The target is a DUF1493 domain-containing protein from an unclassified Pseudomonas.

Target sequence: MNLAPHFPDDRPMHLLMQLLHEELGLPERKTISLGTCVNFDLGCDGADARQLMEALEEQFDVDLNDFDSHRYFHPEGQDLSLKRRAKGRGEKLPMTIGMLYQLIKTQHWDTAELERL

Starting nanobody sequence: EVQLVESGGGLVEAGGSLRLSCVASGLTLYISAMAWFRQVPGQEREFVSHIKLIGGKTYYADSVKGRFTISRDNAKNAMYLQMNELKPDDTAVYYCAARVGLMGSITEPSEYDFWGQGTQVTVSS

Co-folded model of the target and the binder:
Amino acid sequence: MNLAPHFPDDRPMHLLMQLLHEELGLPERKTISLGTCVNFDLGCDGADARQLMEALEEQFDVDLNDFDSHRYFHPEGQDLSLKRRAKGRGEKLPMTIGMLYQLIKTQHWDTAELERL
Amino acid sequence: EVQLVESGGGLVEAGGSLRLSCVASGLTLYISAMAWFRQVPGQEREFVSHIKLIGGKTYYADSVKGRFTISRDNAKNAMYLQMNELKPDDTAVYYCAARVGLMGSITEPSEYDFWGQGTQVTVSS
């Protein structure tokens, strides 16, 4: 795993990267940055997305009351026909490592604040 | 390579107070949580209190809730346990413990990777 220059080297980032590795696996040869998208670049979706958000809440006690999974991820537990219908609803928004880092530091999901990153 | 050193134990009369300290050194950046446990000879270590190092959320065993307060000083790499309204049943060796990385249960001693040597608290009546 290669980290981009200026990647934070503090407790929140170290624990976040451990969690991402455990839940999603991290590419060995690609550079990881705060702009890396867990959904677009790391393939997090469906059940993996639910598990990731549950792990974030459990490990860091973050408040996810304002979090709307459908902004970033397709629904879990659906067959391919439902997934094809979801494609007609427009593009999903990026969820970056930087957004998750900020979530952990502030302890709550603020959609407007995080989407401005 | 994490080292934990407790201090502040001693003899106190029932109803009194003590403040325990735990100073962490070494590779502390990966520590996710710290806790206090206590042990009476012949018994297993008992959960007392826990603090998350991200966000600072605290947890207490029912037997100490309202009487004990866990806190942390990031600048000193120290954790404290303020123990008020002490009872003879609080007599034990108190241990500081630390978890590296992600955690399952906060109350199980097996979830903690590093331990101090302990400090004796004796409450007389």

All structures here, and the effect of every change, are computed predictions rather than measurements.

The first mutant carries G55T in the nanobody's CDR2 and is expected to reduce affinity relative to the starting design. G55 only grazes target Q107, whereas threonine rests against target F60 and D61 and hydrogen-bonds to D61. Nearby, binder I54 gains contact with target L15, but binder K57 loses its packing against D61. The branched side chain may disturb its neighbours more than its hydrogen bond is worth. The starting design remains the template, meaning the best design so far, on which the next mutant is built and against which it is judged.

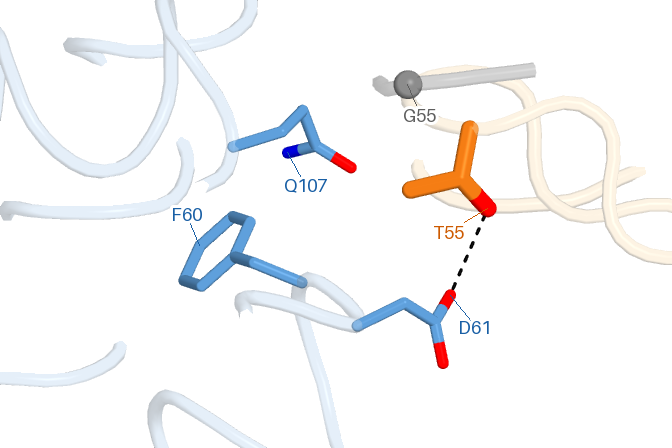
G55T beside target F60, D61 and Q107, with the old side chain in gray, the new one in orange and target residues in blue. In every panel, a dashed line is a polar contact in that particular model; some don't hold up in repeat predictions, and the text doesn't count them.

M103T, in CDR3, leaves predicted affinity about the same. Both residues make a backbone hydrogen bond to target Q59, and threonine adds a side-chain bond to it. That bond may do little more than replace one to water. The template keeps M103.

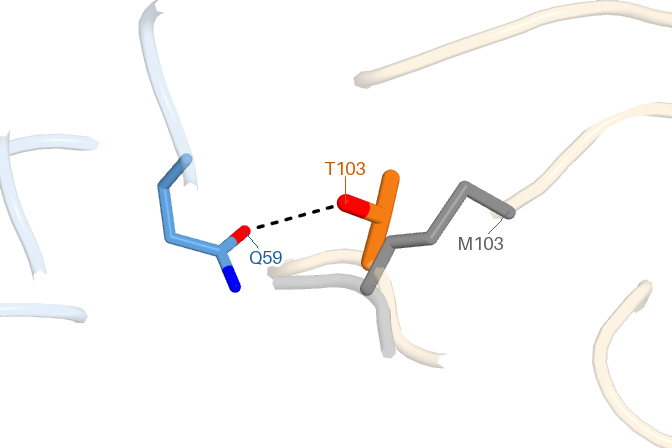
M103T next to target Q59.

A reduction in affinity is expected from K52F in CDR2. The lysine forms a salt bridge with target D61, while phenylalanine only brushes target E58 and Q59. The ring apparently finds too little to pack against on this acidic patch to make up for the lost charge pair, and K52 stays.

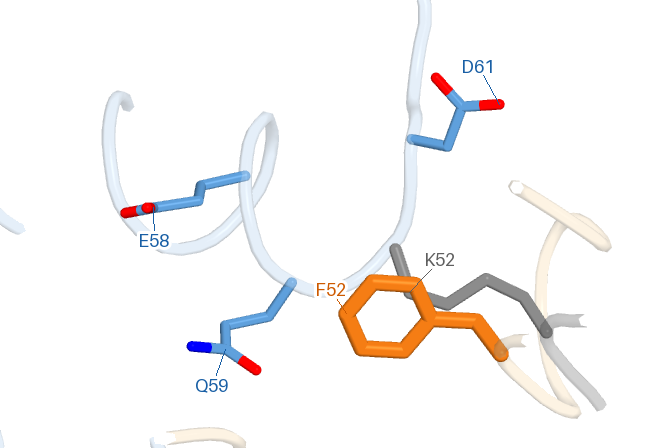
K52F with target E58, Q59 and D61.

Combining S32D in CDR1 with L102D in CDR3 is expected to reduce affinity sharply. In the template, S32 lies against target L15, and L102 against target Q18, L19 and Q59. The mutant cannot be placed reliably on the target, so its contacts are unknown. Burying carboxylates against leucines is probably costly, but either change could be responsible, and both are dropped.

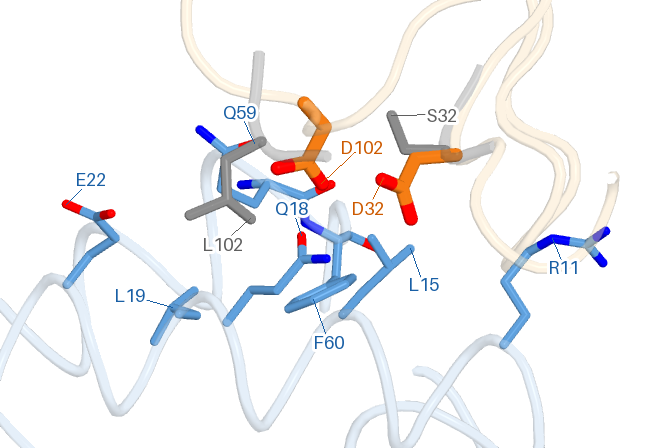
S32D and L102D overlaid on the template's pose, near target L15, Q18, L19 and Q59.

The CDR2 change G55S is expected to enhance affinity. Where glycine offered no side chain, serine touches target D61 and hydrogen-bonds to it. Binder K57 now forms a salt bridge with D61, binder I54 reaches target I104, and binder R72 no longer sits near the like charge of target R11. Threonine also bonded to D61 and relieved that repulsion, so these features alone cannot explain the gain. More likely, serine supplies the hydroxyl without a methyl group that crowds the site, leaving K57 able to engage. This mutant becomes the template.

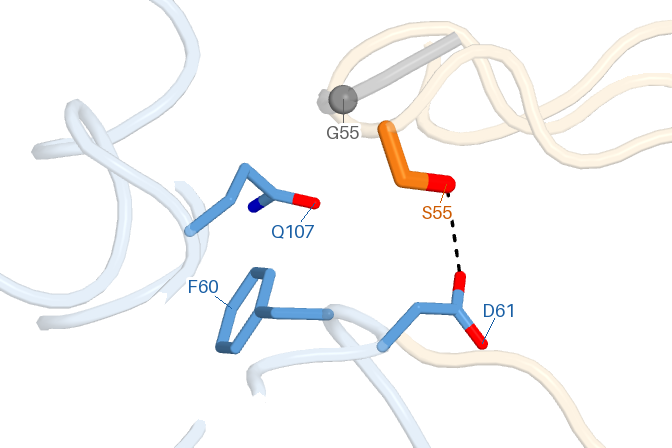
G55S beside target F60, D61 and Q107.

With M103Y in CDR3, predicted affinity rises. Methionine made a backbone hydrogen bond to target Q59; tyrosine lies against target E22 and Q59 and hydrogen-bonds to target E23. The rest of the loop engages more closely too: binder V100 and L102 gain backbone hydrogen bonds to target Q18, and L102 reaches target F60. A rigid ring with a polar tip seems well suited to covering these side chains while bonding to a carboxylate. Y103 joins S55 in the template.

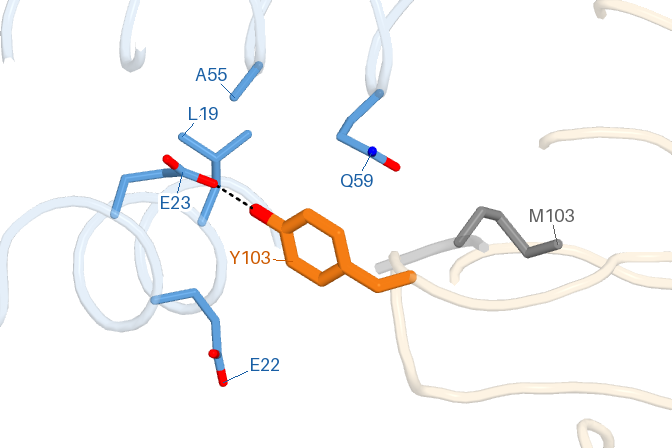
M103Y among target L19, E22, E23, A55 and Q59.

The pair L29F in CDR1 and L102M in CDR3 is expected to make little difference to affinity. Binder position 29 trades contact with target H14 for target D9, D10 and R11. M102 reproduces leucine's contacts with target L15, Q18, L19, Q59 and F60, including the backbone bond to Q18, and binder K52 gains a hydrogen bond to the backbone of Q59. Methionine looks like a workable hydrophobic substitute, although opposing effects of the two changes could cancel. Neither is kept.

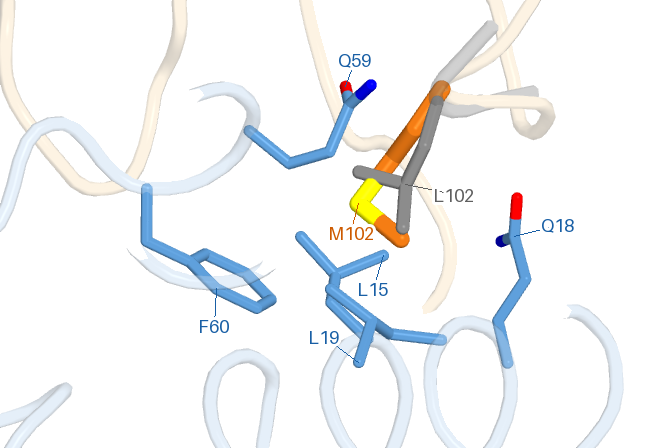
L102M against target L15, Q18, L19, Q59 and F60.

Y30K in CDR1, together with K52F in CDR2, brings a large predicted loss of affinity. In the template, Y30 rests on target H14, while K52 pairs with target D61 and hydrogen-bonds to the backbone of target E58. No dependable binding arrangement emerges for the mutant. K52F was unfavorable alone on an earlier template and probably contributes here, but the share due to Y30K is unknown. The template is unchanged.

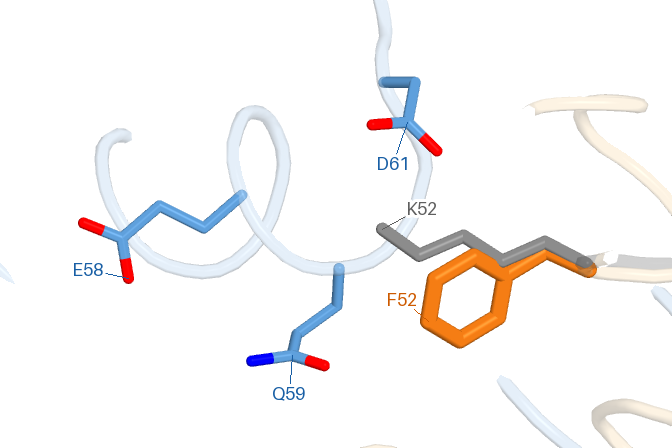
K52F superimposed on the template's pose, with target E58, Q59 and D61.

For E108P in CDR3, the expected effect on affinity is essentially neutral. Neither glutamate nor proline keeps up any contact with the target. Elsewhere in the loop, Y103 gains a backbone hydrogen bond to target Q59 as V100 loses its bond to target Q18, perhaps an even exchange. E108 is retained.

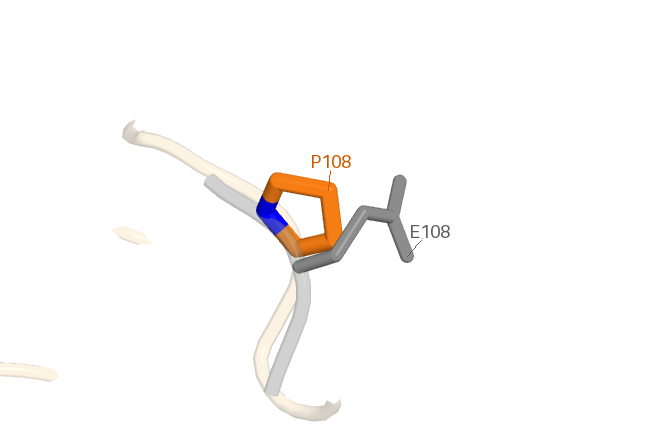
E108P, with no target residue close enough to be drawn.

The CDR2 mutant K52G is expected to reduce affinity greatly. Glycine removes the side chain that forms the salt bridge with target D61 and bonds to the backbone of target E58, and the nanobody's position becomes uncertain. Added loop flexibility may play a part, but since phenylalanine is also unfavorable, the simplest inference is that this site needs lysine's reach and positive charge. K52 stays.

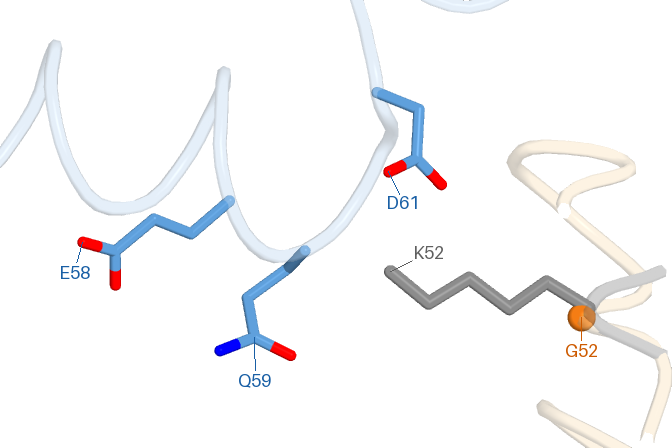
K52G overlaid on the template's pose, near target E58, Q59 and D61.

L53D, also in CDR2, lowers predicted affinity steeply. Leucine lies against target R11, and aspartate keeps that contact while adding a salt bridge, so the contacts alone do not explain the loss. Arginine has a hydrocarbon stem as well as a charged tip, and leucine may be valuable for covering the stem. A salt bridge also need not repay the cost of stripping water from a carboxylate. The change is discarded.

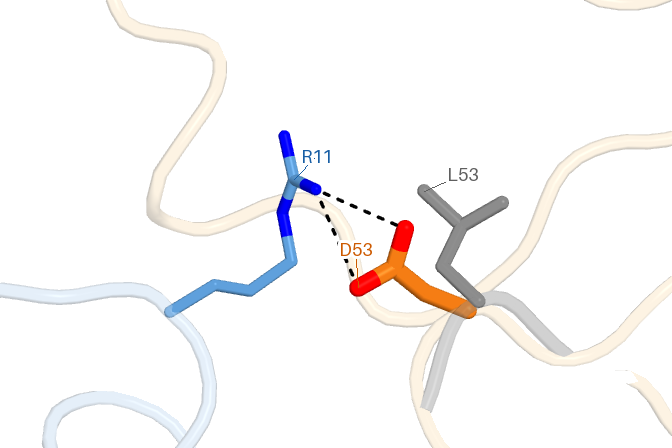
L53D beside target R11.

At the same position, L53F is expected to reduce affinity. Phenylalanine still contacts target R11, and binder N77 gains a hydrogen bond to that arginine. Nothing in these contacts accounts for the decline, which suggests that shape matters here as well as hydrophobicity. The template keeps its leucine.

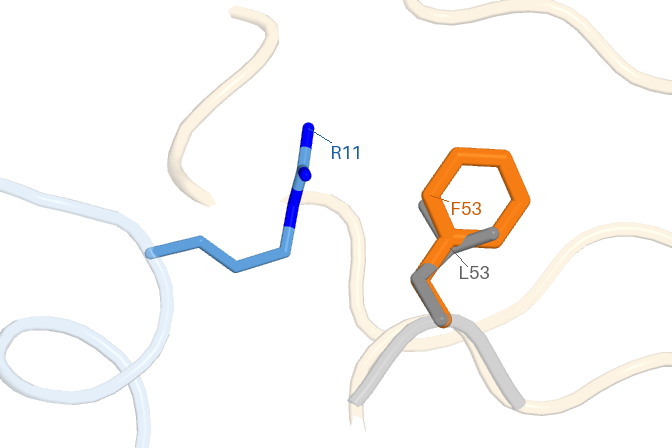
L53F beside target R11.

When I54Y in CDR2 is paired with V100L in CDR3, a large reduction in affinity is expected. I54 nestles among target R11, P12, L15 and F60, and V100 makes a backbone hydrogen bond to target Q18. The mutant has no trustworthy placement to inspect. Tyrosine may be too large and polar for the isoleucine's niche, though its effect cannot be separated from that of V100L. Neither change goes forward.

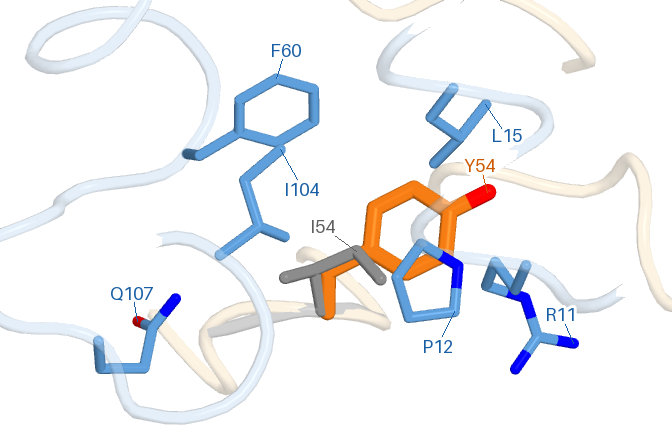
I54Y placed in the template's pose, among target R11, P12, L15, F60, I104 and Q107.

The CDR3 changes V100L and Y103M together weaken predicted binding. L100 has no persistent contact with the target, so the backbone bond to target Q18 is gone. M103 makes a backbone bond to target Q59 but gives up tyrosine's contacts with target E22 and E23. This agrees with the earlier advantage of tyrosine over methionine, while leaving the effect of V100L itself unresolved. V100 and Y103 remain.

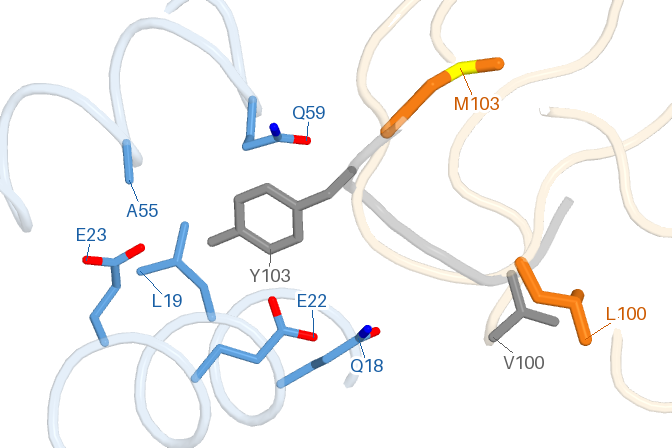
V100L and Y103M with target Q18, L19, E22, E23, A55 and Q59.

Lower affinity is expected for L53Y in CDR2. Tyrosine sits against target R11 just as leucine does, so the contacts offer no clear cause. Taken with phenylalanine and aspartate, the result suggests that a branched aliphatic side chain fits this arginine better than a ring or an acid. The template stands.

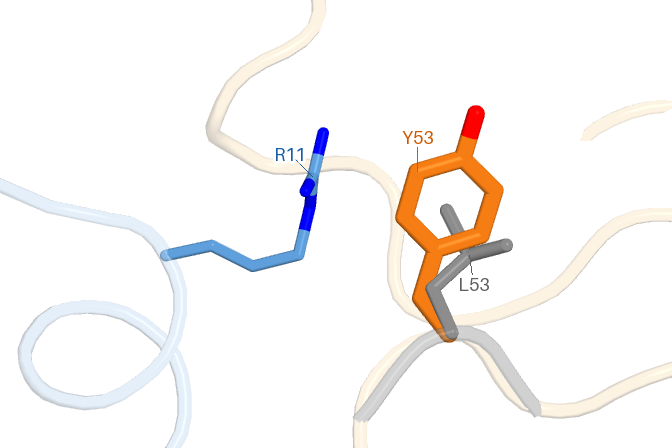
L53Y beside target R11.

I31L in CDR1 and G101S in CDR3 are together expected to enhance affinity. Locally, little changes: L31 keeps the backbone hydrogen bond to target R11, and S101, like glycine, only skims target Q18. Binder K52 gains a hydrogen bond to the backbone of target Q59, but that bond also appeared in the L29F and L102M mutant without a net benefit. The loops may be better shaped or steadier, though the contacts do not establish this and neither change can be credited alone. Both enter the template.

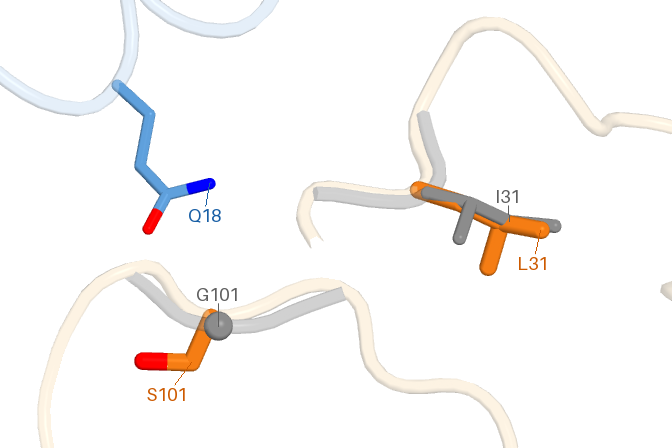
I31L and G101S, shown with target Q18.

A mutant with L53K in CDR2 and L102Y in CDR3 is expected to reduce affinity severely. In the template, L53 covers target R11, and L102 fits among target L15, Q18, L19, Q59 and F60. How the mutant would sit is unclear. Lysine could be repelled by R11, and tyrosine could overfill a site that accommodates leucine or methionine, but the two effects are not separated. Both changes are set aside.

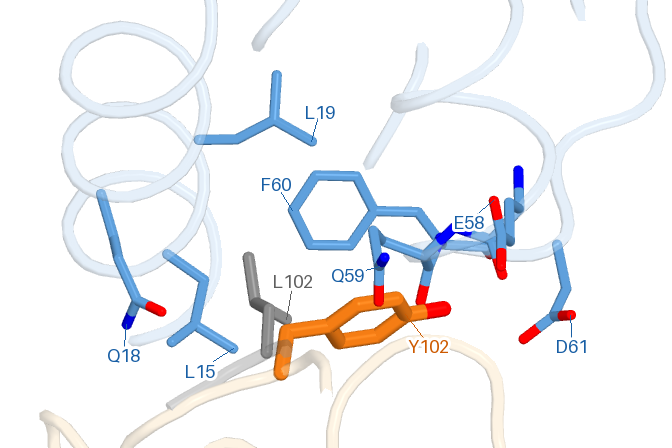
L102Y overlaid on the template's pose, near target L15, Q18, L19, Q59 and F60.

The best design overall carries I31L, G55S, G101S and M103Y. Its interface is modelled with confidence, and its predicted affinity is far higher than that of the starting nanobody.

Final sequence: EVQLVESGGGLVEAGGSLRLSCVASGLTLYLSAMAWFRQVPGQEREFVSHIKLISGKTYYADSVKGRFTISRDNAKNAMYLQMNELKPDDTAVYYCAARVSLYGSITEPSEYDFWGQGTQVTVSS

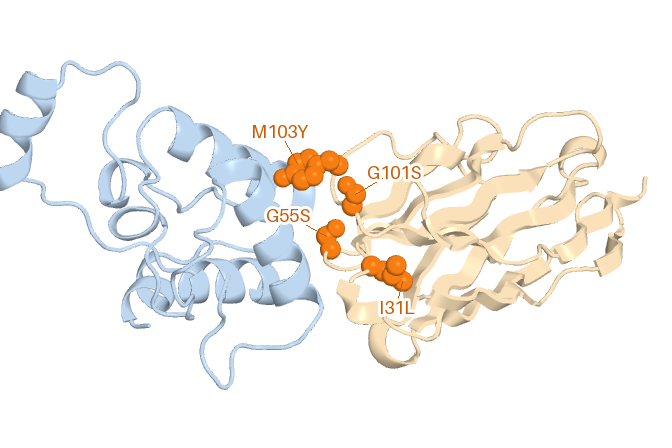
The whole final complex, with the target in pale blue, the binder in pale orange and the side chains of I31L, G55S, G101S and M103Y as orange spheres.

For this target, the predictions favor a binder with an aliphatic centre and carefully placed polar groups around it. Binder I54 and L102 cover the hydrophobic surface formed by target P12, L15, L19, F60 and I104, and methionine appears tolerable at binder position 102. Binder L53 lies against target R11, while CDR1 adds backbone hydrogen bonds to that arginine from T28 and L31, and rests Y30 and S32 on target H14 and L15.

Around this centre, the target's acidic residues favor positive charges and hydrogen-bond donors. Binder K52, S55 and K57 converge on target D61, and binder Y103 lies against target E22 and Q59 while bonding to E23. The CDR3 backbone holds target Q18 through V100 and L102, and binder L31 and S101 are supported only as a pair.

The predictions argue against removing the binder's lysine at 52, putting an acid or an aromatic ring at 53, or using threonine instead of serine at 55. Less directly, since the evidence comes from paired changes, they also discourage charges or bulky rings at the binder positions facing the hydrophobic centre. An added salt bridge or hydrogen bond seems to help only when the side chain making it also fits its surroundings.